Client: The target is the transcriptional antiterminator Rof, from Gammaproteobacteria: MTDYRPISCALYSRYEVAILHRTPLRVRWRAADGVTHVETLTPEDLVTRDGEEFLVGHNGAGESRCLRLDRVATVPADAQASPA

The starting nanobody, numbered sequentially along its chain, is: QVQLVESGGGLVQAGGSLRLSCAASGFTSSDIDTHWYRQAPGKEREWVAAILDDASDTHYADSVKGRFTISRDNAKNTVYLQMNSLKPEDTAVYYCNVEEWGDDGRPDNYWGQGTQVTVSS

Here is the predicted structure of the unmutated complex.
Amino acid sequence: MTDYRPISCALYSRYEVAILHRTPLRVRWRAADGVTHVETLTPEDLVTRDGEEFLVGHNGAGESRCLRLDRVATVPADAQASPA
Amino acid sequence: QVQLVESGGGLVQAGGSLRLSCAASGFTSSDIDTHWYRQAPGKEREWVAAILDDASDTHYADSVKGRFTISRDNAKNTVYLQMNSLKPEDTAVYYCNVEEWGDDGRPDNYWGQGTQVTVSS
Repeated sequence: MTDYRPISCALYSRYEVAILHRTPLRVRWRAADGVTHVETLTPEDLVTRDGEEFLVGHNGAGESRCLRLDRVATVPADAQASPA
Repeated sequence: QVQLVESGGGLVQAGGSLRLSCAASGFTSSDIDTHWYRQAPGKEREWVAAILDDASDTHYADSVKGRFTISRDNAKNTVYLQMNSLKPEDTAVYYCNVEEWGDDGRPDNYWGQGTQVTVSS
């Protein structure tokens, strides 16, 4: 059973547009060891596995990333997508 | 319980300076990122600046680069926004936003009540 909580439709669409245009994203995410990573990711795909959704891409060093969407944030926070 | 308290707003002449503060308490994690937003009357809320949990990682909107500086005092759990060379278009309510990373790796967001900044020409 997964504890995944789906992200908003607006945020999901933002990732889809970035994948379509190969727009680099500055992302923050926290690894299982508790270390927070801040890096630029070239987004490649959105995938679903076992009821969880992931952002797939690679960083500037060519390392592959598969990040669960409810555990990743962009930097800076998009003012047009901000809450309120 | 989580609390964010903004302060330091006020009335200032164009070309002047203000320093805003965002005092944070009640977080269960030290892994927090702090943002400043602002909202002028009749306009949508706009992002201004960010400081990540590694205090050396700062970002600014183009409209404020070179004039505003974000900083953090970890001993006081307080984030500052130093605003210099203020213009009338900087007039807005300024909001502190904290993004807290939970043990499950999910971020939660918290907002302060806002502090008014008014820049007279």

Where does it sit?

Consultant: On an arginine-rich surface of strands and loops. Binder Asp57 forms a salt bridge with target Arg26, Asp33 and Glu99 with target Arg28, and Asp31 with target Arg30. In CDR3, Trp101 lies against target Arg28, Trp29, Arg30, Val72 and Ala73. All structures and binding changes here come from computer predictions, not measurements.

Client: The first round tries S29D/H35M/D57L/R106L. What happens?

Consultant: The variant is expected to be a weaker binder, and its placement is uncertain. Leucines cannot keep the salt bridges from binder Asp57 to target Arg26 and binder Arg106 to target Asp70, which may explain it. The starting design remains the current lead.

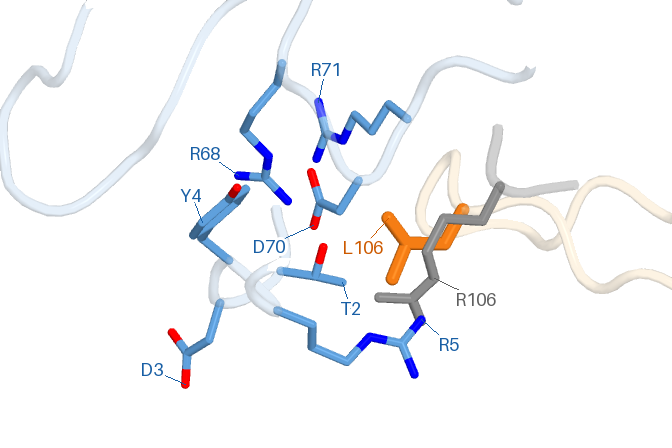
R106L near target Asp3, Arg5 and Asp70, with the old side chain gray, the new one orange and target residues blue. Throughout, dashed lines are the polar contacts of just the one model drawn; a bond that most other predictions lack is treated as absent in the text.

Client: What about E99D/W101F/D104G/G105L, all in CDR3?

Consultant: The calculation disfavors it and finds no reliable pose. Aspartate shortens the binder's reach toward target Arg28, and phenylalanine offers less surface than Trp101, though the other mutations could matter too.

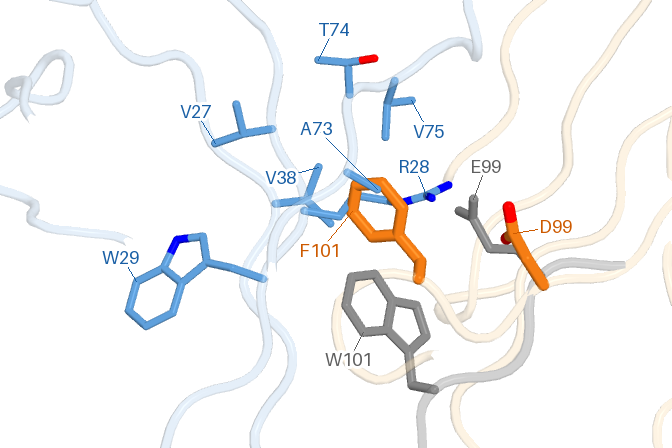
W101F and E99D near target Arg28, Trp29 and Ala73, with the variant laid onto the earlier pose.

Client: And W101Y/P107R?

Consultant: It is predicted to be damaging, with no settled pose. Tyrosine may fill the binder's Trp101 site poorly, while replacing Pro107 frees the loop and brings positive charge toward an arginine-rich target.

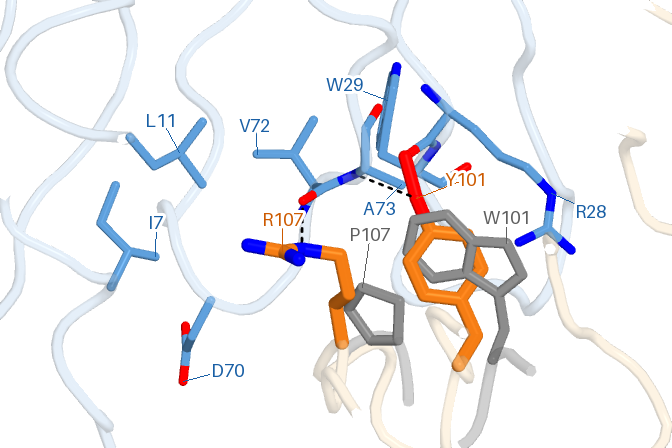
W101Y and P107R near target Arg28, Trp29 and Asp70.

Client: How does G105Y/D108Y do?

Consultant: This one is expected to be a stronger binder and becomes the current lead. Binder Gly105 only grazes target Arg71, whereas tyrosine rests against target Arg30, Ala32 and Arg71. Arginine's flat tip and hydrocarbon stem both suit a ring. Binder Pro107 also gains contact with target Ala73, while the new Tyr108 merely brushes target Arg5.

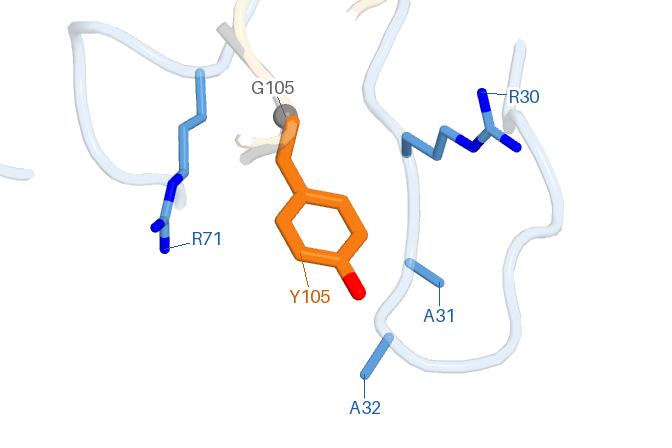
G105Y beside target Arg30, Ala32 and Arg71.

Client: With those tyrosines in place, what does D31S/L52W/W101Y/P107I do?

Consultant: It is strongly disfavored by the calculation, and no dependable pose emerges. Binder Asp31 gives up the charge that pairs with target Arg30, and the shapes that fit at binder positions 52, 101 and 107 all change. Their effects cannot be separated.

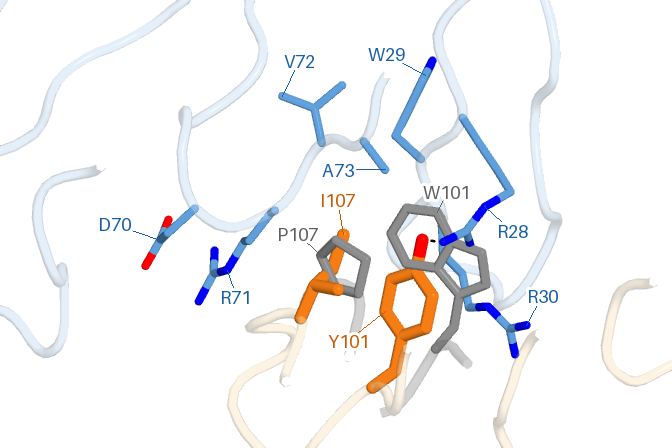
W101Y and P107I near target Arg28, Arg71 and Ala73.

Client: Next is D104S/Y105F.

Consultant: Expect a much weaker binder, with an unresolved pose. Binder Tyr105 loses only its hydroxyl. Binder Asp104 meets target Arg71 through a backbone hydrogen bond, which serine could in principle keep, so the contacts leave this unexplained.

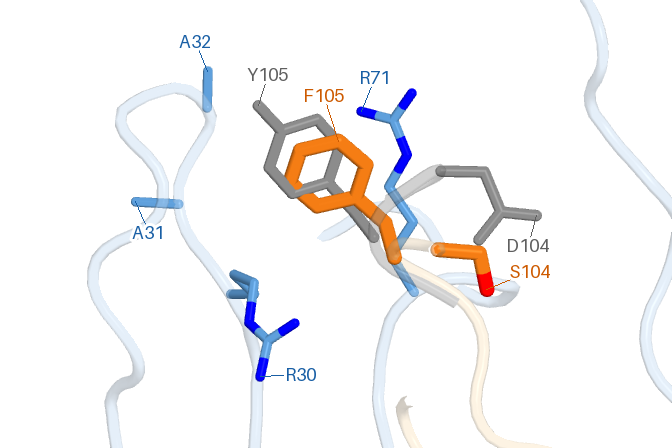
Y105F and D104S near target Arg30 and Arg71.

Client: What about H59F/W101Y?

Consultant: The pair is predicted to be very damaging, leaving no trustworthy pose. In the current lead, CDR2's His59 lies against target Arg26. Every replacement of binder Trp101 so far accompanies a loss, suggesting that its large double ring matters, although it never changes alone.

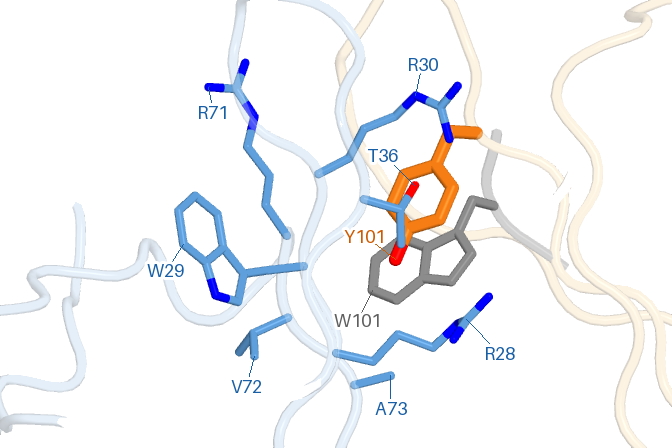
W101Y among target Arg28, Trp29, Arg30 and Ala73.

Client: And D104E/R106Q?

Consultant: The calculation heavily disfavors it and cannot place it reliably. In the current lead, binder Arg106 forms salt bridges with target Asp3 and Asp70, despite nearby target Arg5 and Arg68. Neutral glutamine cannot reproduce those, and the longer acid at 104 might also disturb the loop.

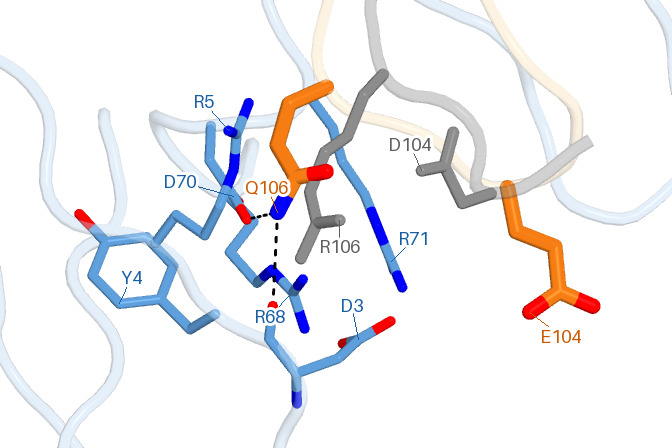
R106Q and D104E near target Asp3, Asp70 and Arg71.

Client: How about D33Q/P107Y?

Consultant: A far weaker binder is expected, again without a clear pose. Glutamine removes the charge pairing CDR1's Asp33 with target Arg28. Tyrosine replaces the compact, rigid binder Pro107 against target Arg71 and Ala73. Either could be costly.

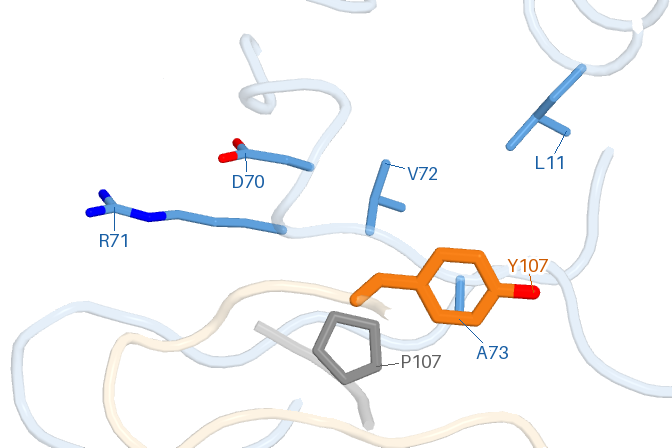
P107Y near target Arg71 and Ala73.

Client: What does Y105N/Y108F give?

Consultant: It is predicted to be damaging. Binder Asn105 still touches target Arg30 but lets go of target Ala32 and Arg71, and binder Leu52 slips off target Arg28. Position 108 has little contact either way, so the small, polar residue at 105 is the likelier cause.

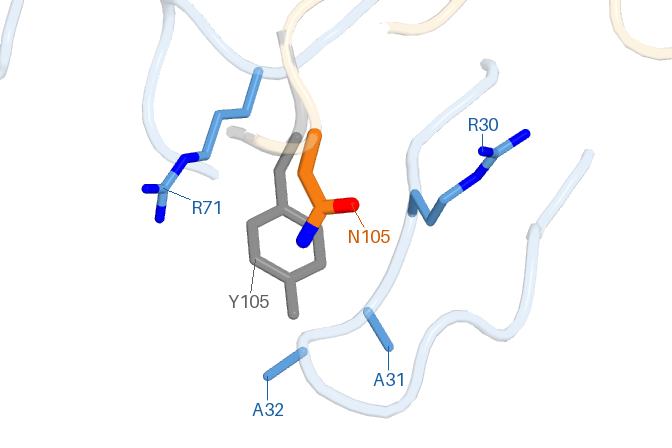
Y105N beside target Arg30, Ala32 and Arg71.

Client: Then S29A/R106E?

Consultant: This is strongly disfavored by the calculation, with no credible pose. Binder Ser29 has no lasting target contact, so suspicion falls on the charge reversal, which would set a glutamate against target Asp3 and Asp70.

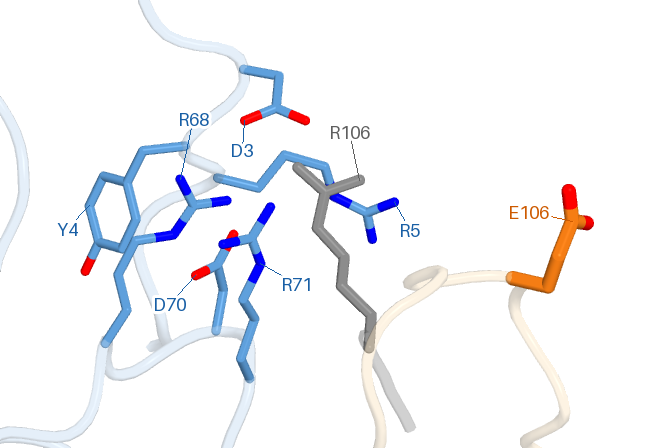
R106E near target Asp3 and Asp70, with the variant laid onto the earlier pose.

Client: And E99Y/Y105G?

Consultant: The variant is expected to bind more weakly. Binder Glu99's salt bridge to target Arg28 disappears, though binder Asp31 and Asp53 take up that arginine. Glycine at 105 only skims target Arg30 and Arg71, so lost packing plausibly contributes.

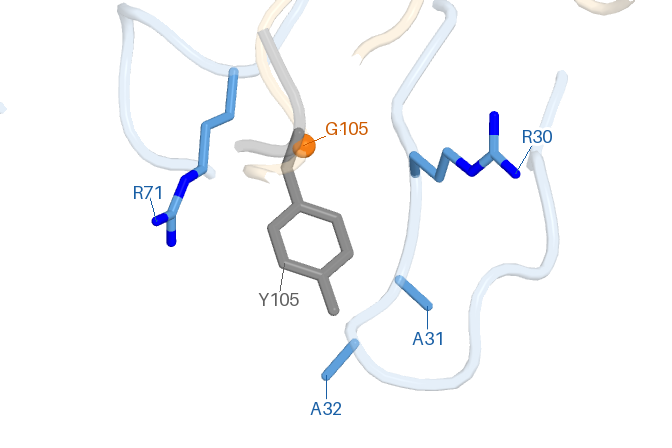
Y105G beside target Arg30, Ala32 and Arg71.

Client: The next round is L52F/H59L/Y105L/N109Q.

Consultant: It is favored by the calculation and becomes the current lead. The pose shifts, and CDR2's Phe52 and Leu59 both reach target Val75 while keeping their positions' earlier partners. Binder Leu105 still covers target Arg30 and Arg71, and Gln109 has no steady contact. Salt bridges from binder Asp57 and Glu99 vanish, while Asp31 and Asp53 pair with target Arg28. Better hydrophobic packing may help, but no mutation is isolated.

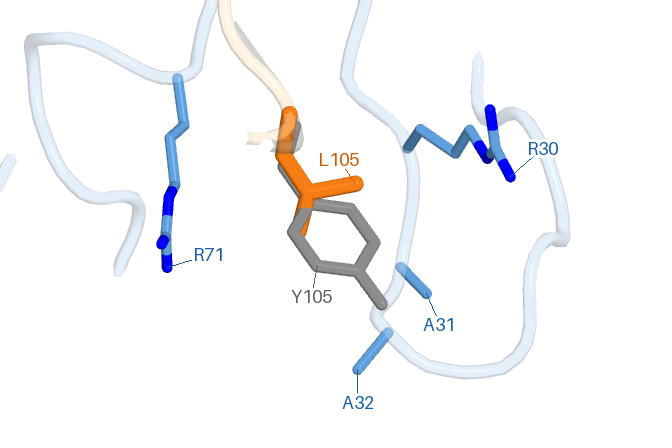
Y105L beside target Arg30, Ala32 and Arg71.

Client: From there, what about E99I/Q109F?

Consultant: The pair is predicted to be advantageous, so it is carried forward as the current lead. Binder Phe109 settles onto target Ala81, a small nonpolar surface that glutamine leaves unused, and binder Asp53 gains packing on target Thr36. With binder Glu99's salt bridge already gone, isoleucine probably costs little, though it makes no lasting contact.

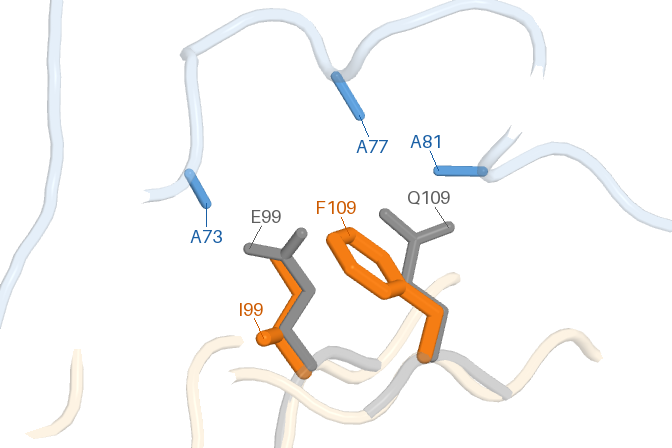
Q109F and E99I near target Ala73, Ala77 and Ala81.

Client: How does F52M/D104E fare?

Consultant: It is expected to be a much weaker binder, and its pose is doubtful. Flexible methionine replaces the binder ring lying on target Arg28, Val38 and Val75. Every change to binder Asp104 also coincides with an unreliable pose, hinting that it shapes the loop.

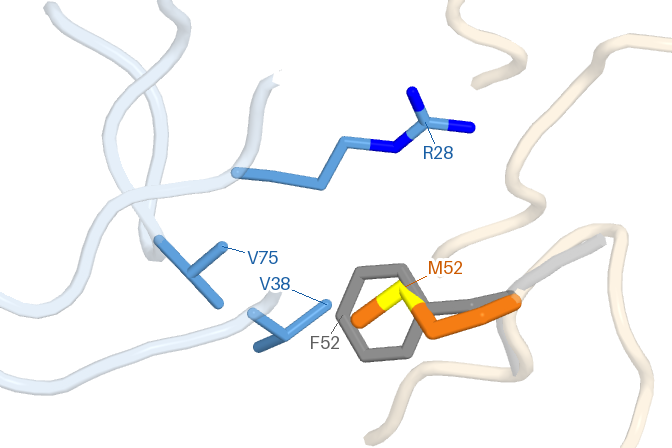
F52M near target Arg28, Val38 and Val75, with the variant laid onto the earlier pose.

Client: And D31E/H35L, in CDR1?

Consultant: They are predicted to be highly damaging. Binder Glu31 keeps the charge yet loses the salt bridges to target Arg28 and Arg30, suggesting that length matters too. Binder Leu35 drops histidine's contact with target Val75, and hydrogen bonds from binder Tyr37 and Asp53 disappear.

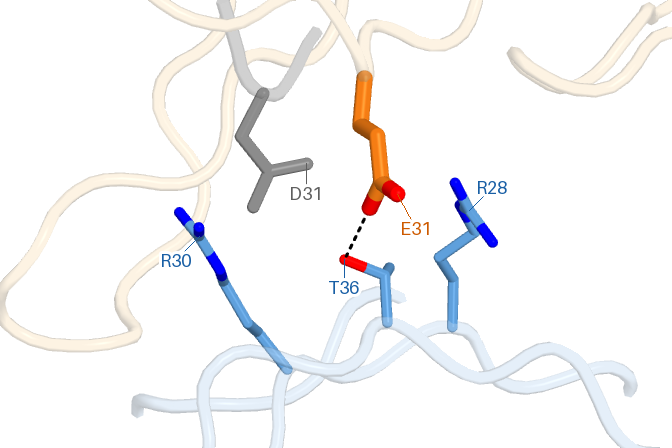
D31E near target Arg28, Arg30 and Thr36.

Client: What about F52L/L59H/L105G/F109N?

Consultant: The calculation disfavors this return to starting residues by a wide margin. Binder Leu52 keeps only target Val75, Gly105 hardly reaches target Arg30 and Arg71, and Asn109 leaves target Ala81. Binder His59 still packs and Asp57 regains target Arg26, apparently without making up the loss.

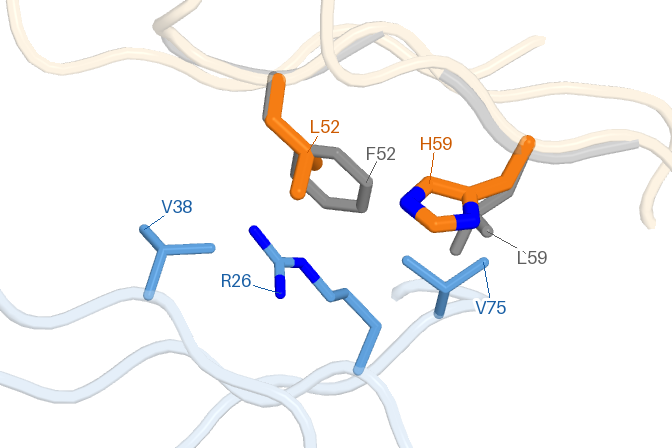
F52L and L59H near target Arg26, Val38 and Val75, with the old binder laid onto the new pose.

Client: And D53G/L105F/R106W/Y108D?

Consultant: A far weaker binder is expected, with no convincing placement. Glycine removes the side chain linking binder Asp53 to target Arg28 and Thr36, and tryptophan cannot supply binder Arg106's charge to target Asp3 and Asp70. Both are plausible causes.

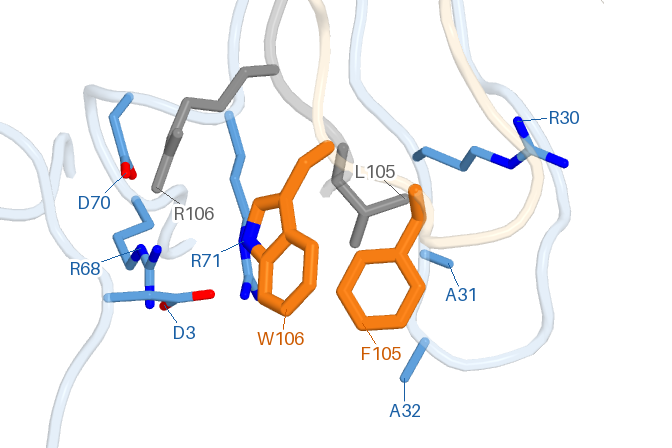
R106W and L105F near target Asp3, Arg30, Asp70 and Arg71.

Client: What does D31S/F52S/Y108W/F109V do?

Consultant: It is predicted to be severely damaging. The pose moves, and binder Ser31 offers target Arg30 only a hydrogen bond in place of a salt bridge. Binder Ser52 and Val109, probably too small, lose the phenylalanines' packing, while Trp108 finds no steady partner.

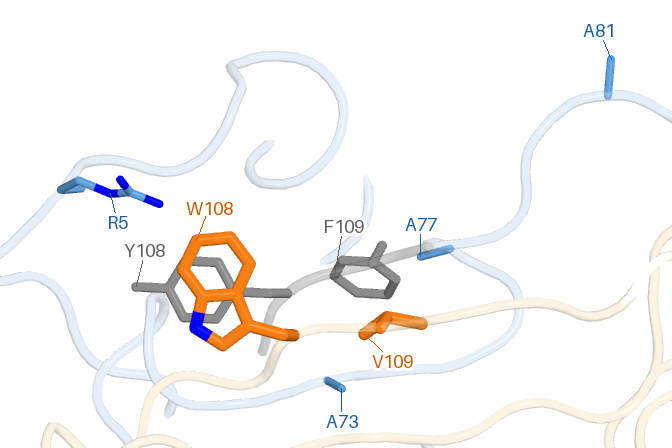
F109V and Y108W near target Arg5, Ala73 and Ala81.

Client: Which design comes out best overall?

Consultant: The lead reached with E99I/Q109F, which carries L52F/H59L/E99I/G105L/D108Y/N109F relative to the start. It is expected to be a much stronger binder than the starting design, and its interface is predicted with confidence.

Its sequence is: QVQLVESGGGLVQAGGSLRLSCAASGFTSSDIDTHWYRQAPGKEREWVAAIFDDASDTLYADSVKGRFTISRDNAKNTVYLQMNSLKPEDTAVYYCNVIEWGDDLRPYFYWGQGTQVTVSS

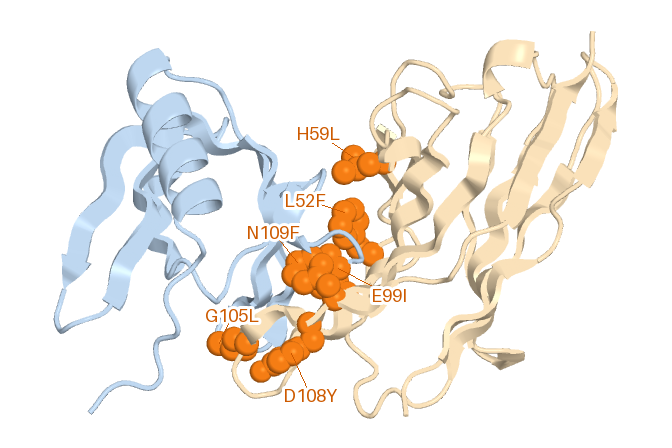
The final complex, with the target pale blue, the binder pale orange and side chains differing from the start as orange spheres.

Client: So what does this target want from a binder?

Consultant: The predictions favor well-placed charges surrounded by hydrophobic packing, although grouped mutations make each position's role an inference. For charge, they favor aspartates at binder positions 31, 33 and 53 facing target Arg28 and Arg30, and Arg106 facing target Asp3 and Asp70. They also favor keeping binder Asp104 and Pro107 in CDR3.

For packing, they favor binder Trp101 against target Arg28, Trp29 and Arg71 through Ala73, Phe52 over target Val38 and Val75, Leu105 or Tyr105 across target Arg30 and Arg71, and Phe109 on target Ala81. Binder His35 and Leu59, with framework Tyr37, Trp47 and Trp111, complete the surface.

They argue against removing or reversing the charge at binder position 106, using smaller rings at 101, or placing small side chains at 52, 105 and 109. Even aspartate-to-glutamate swaps at 31 and 104 appear only in disfavored designs.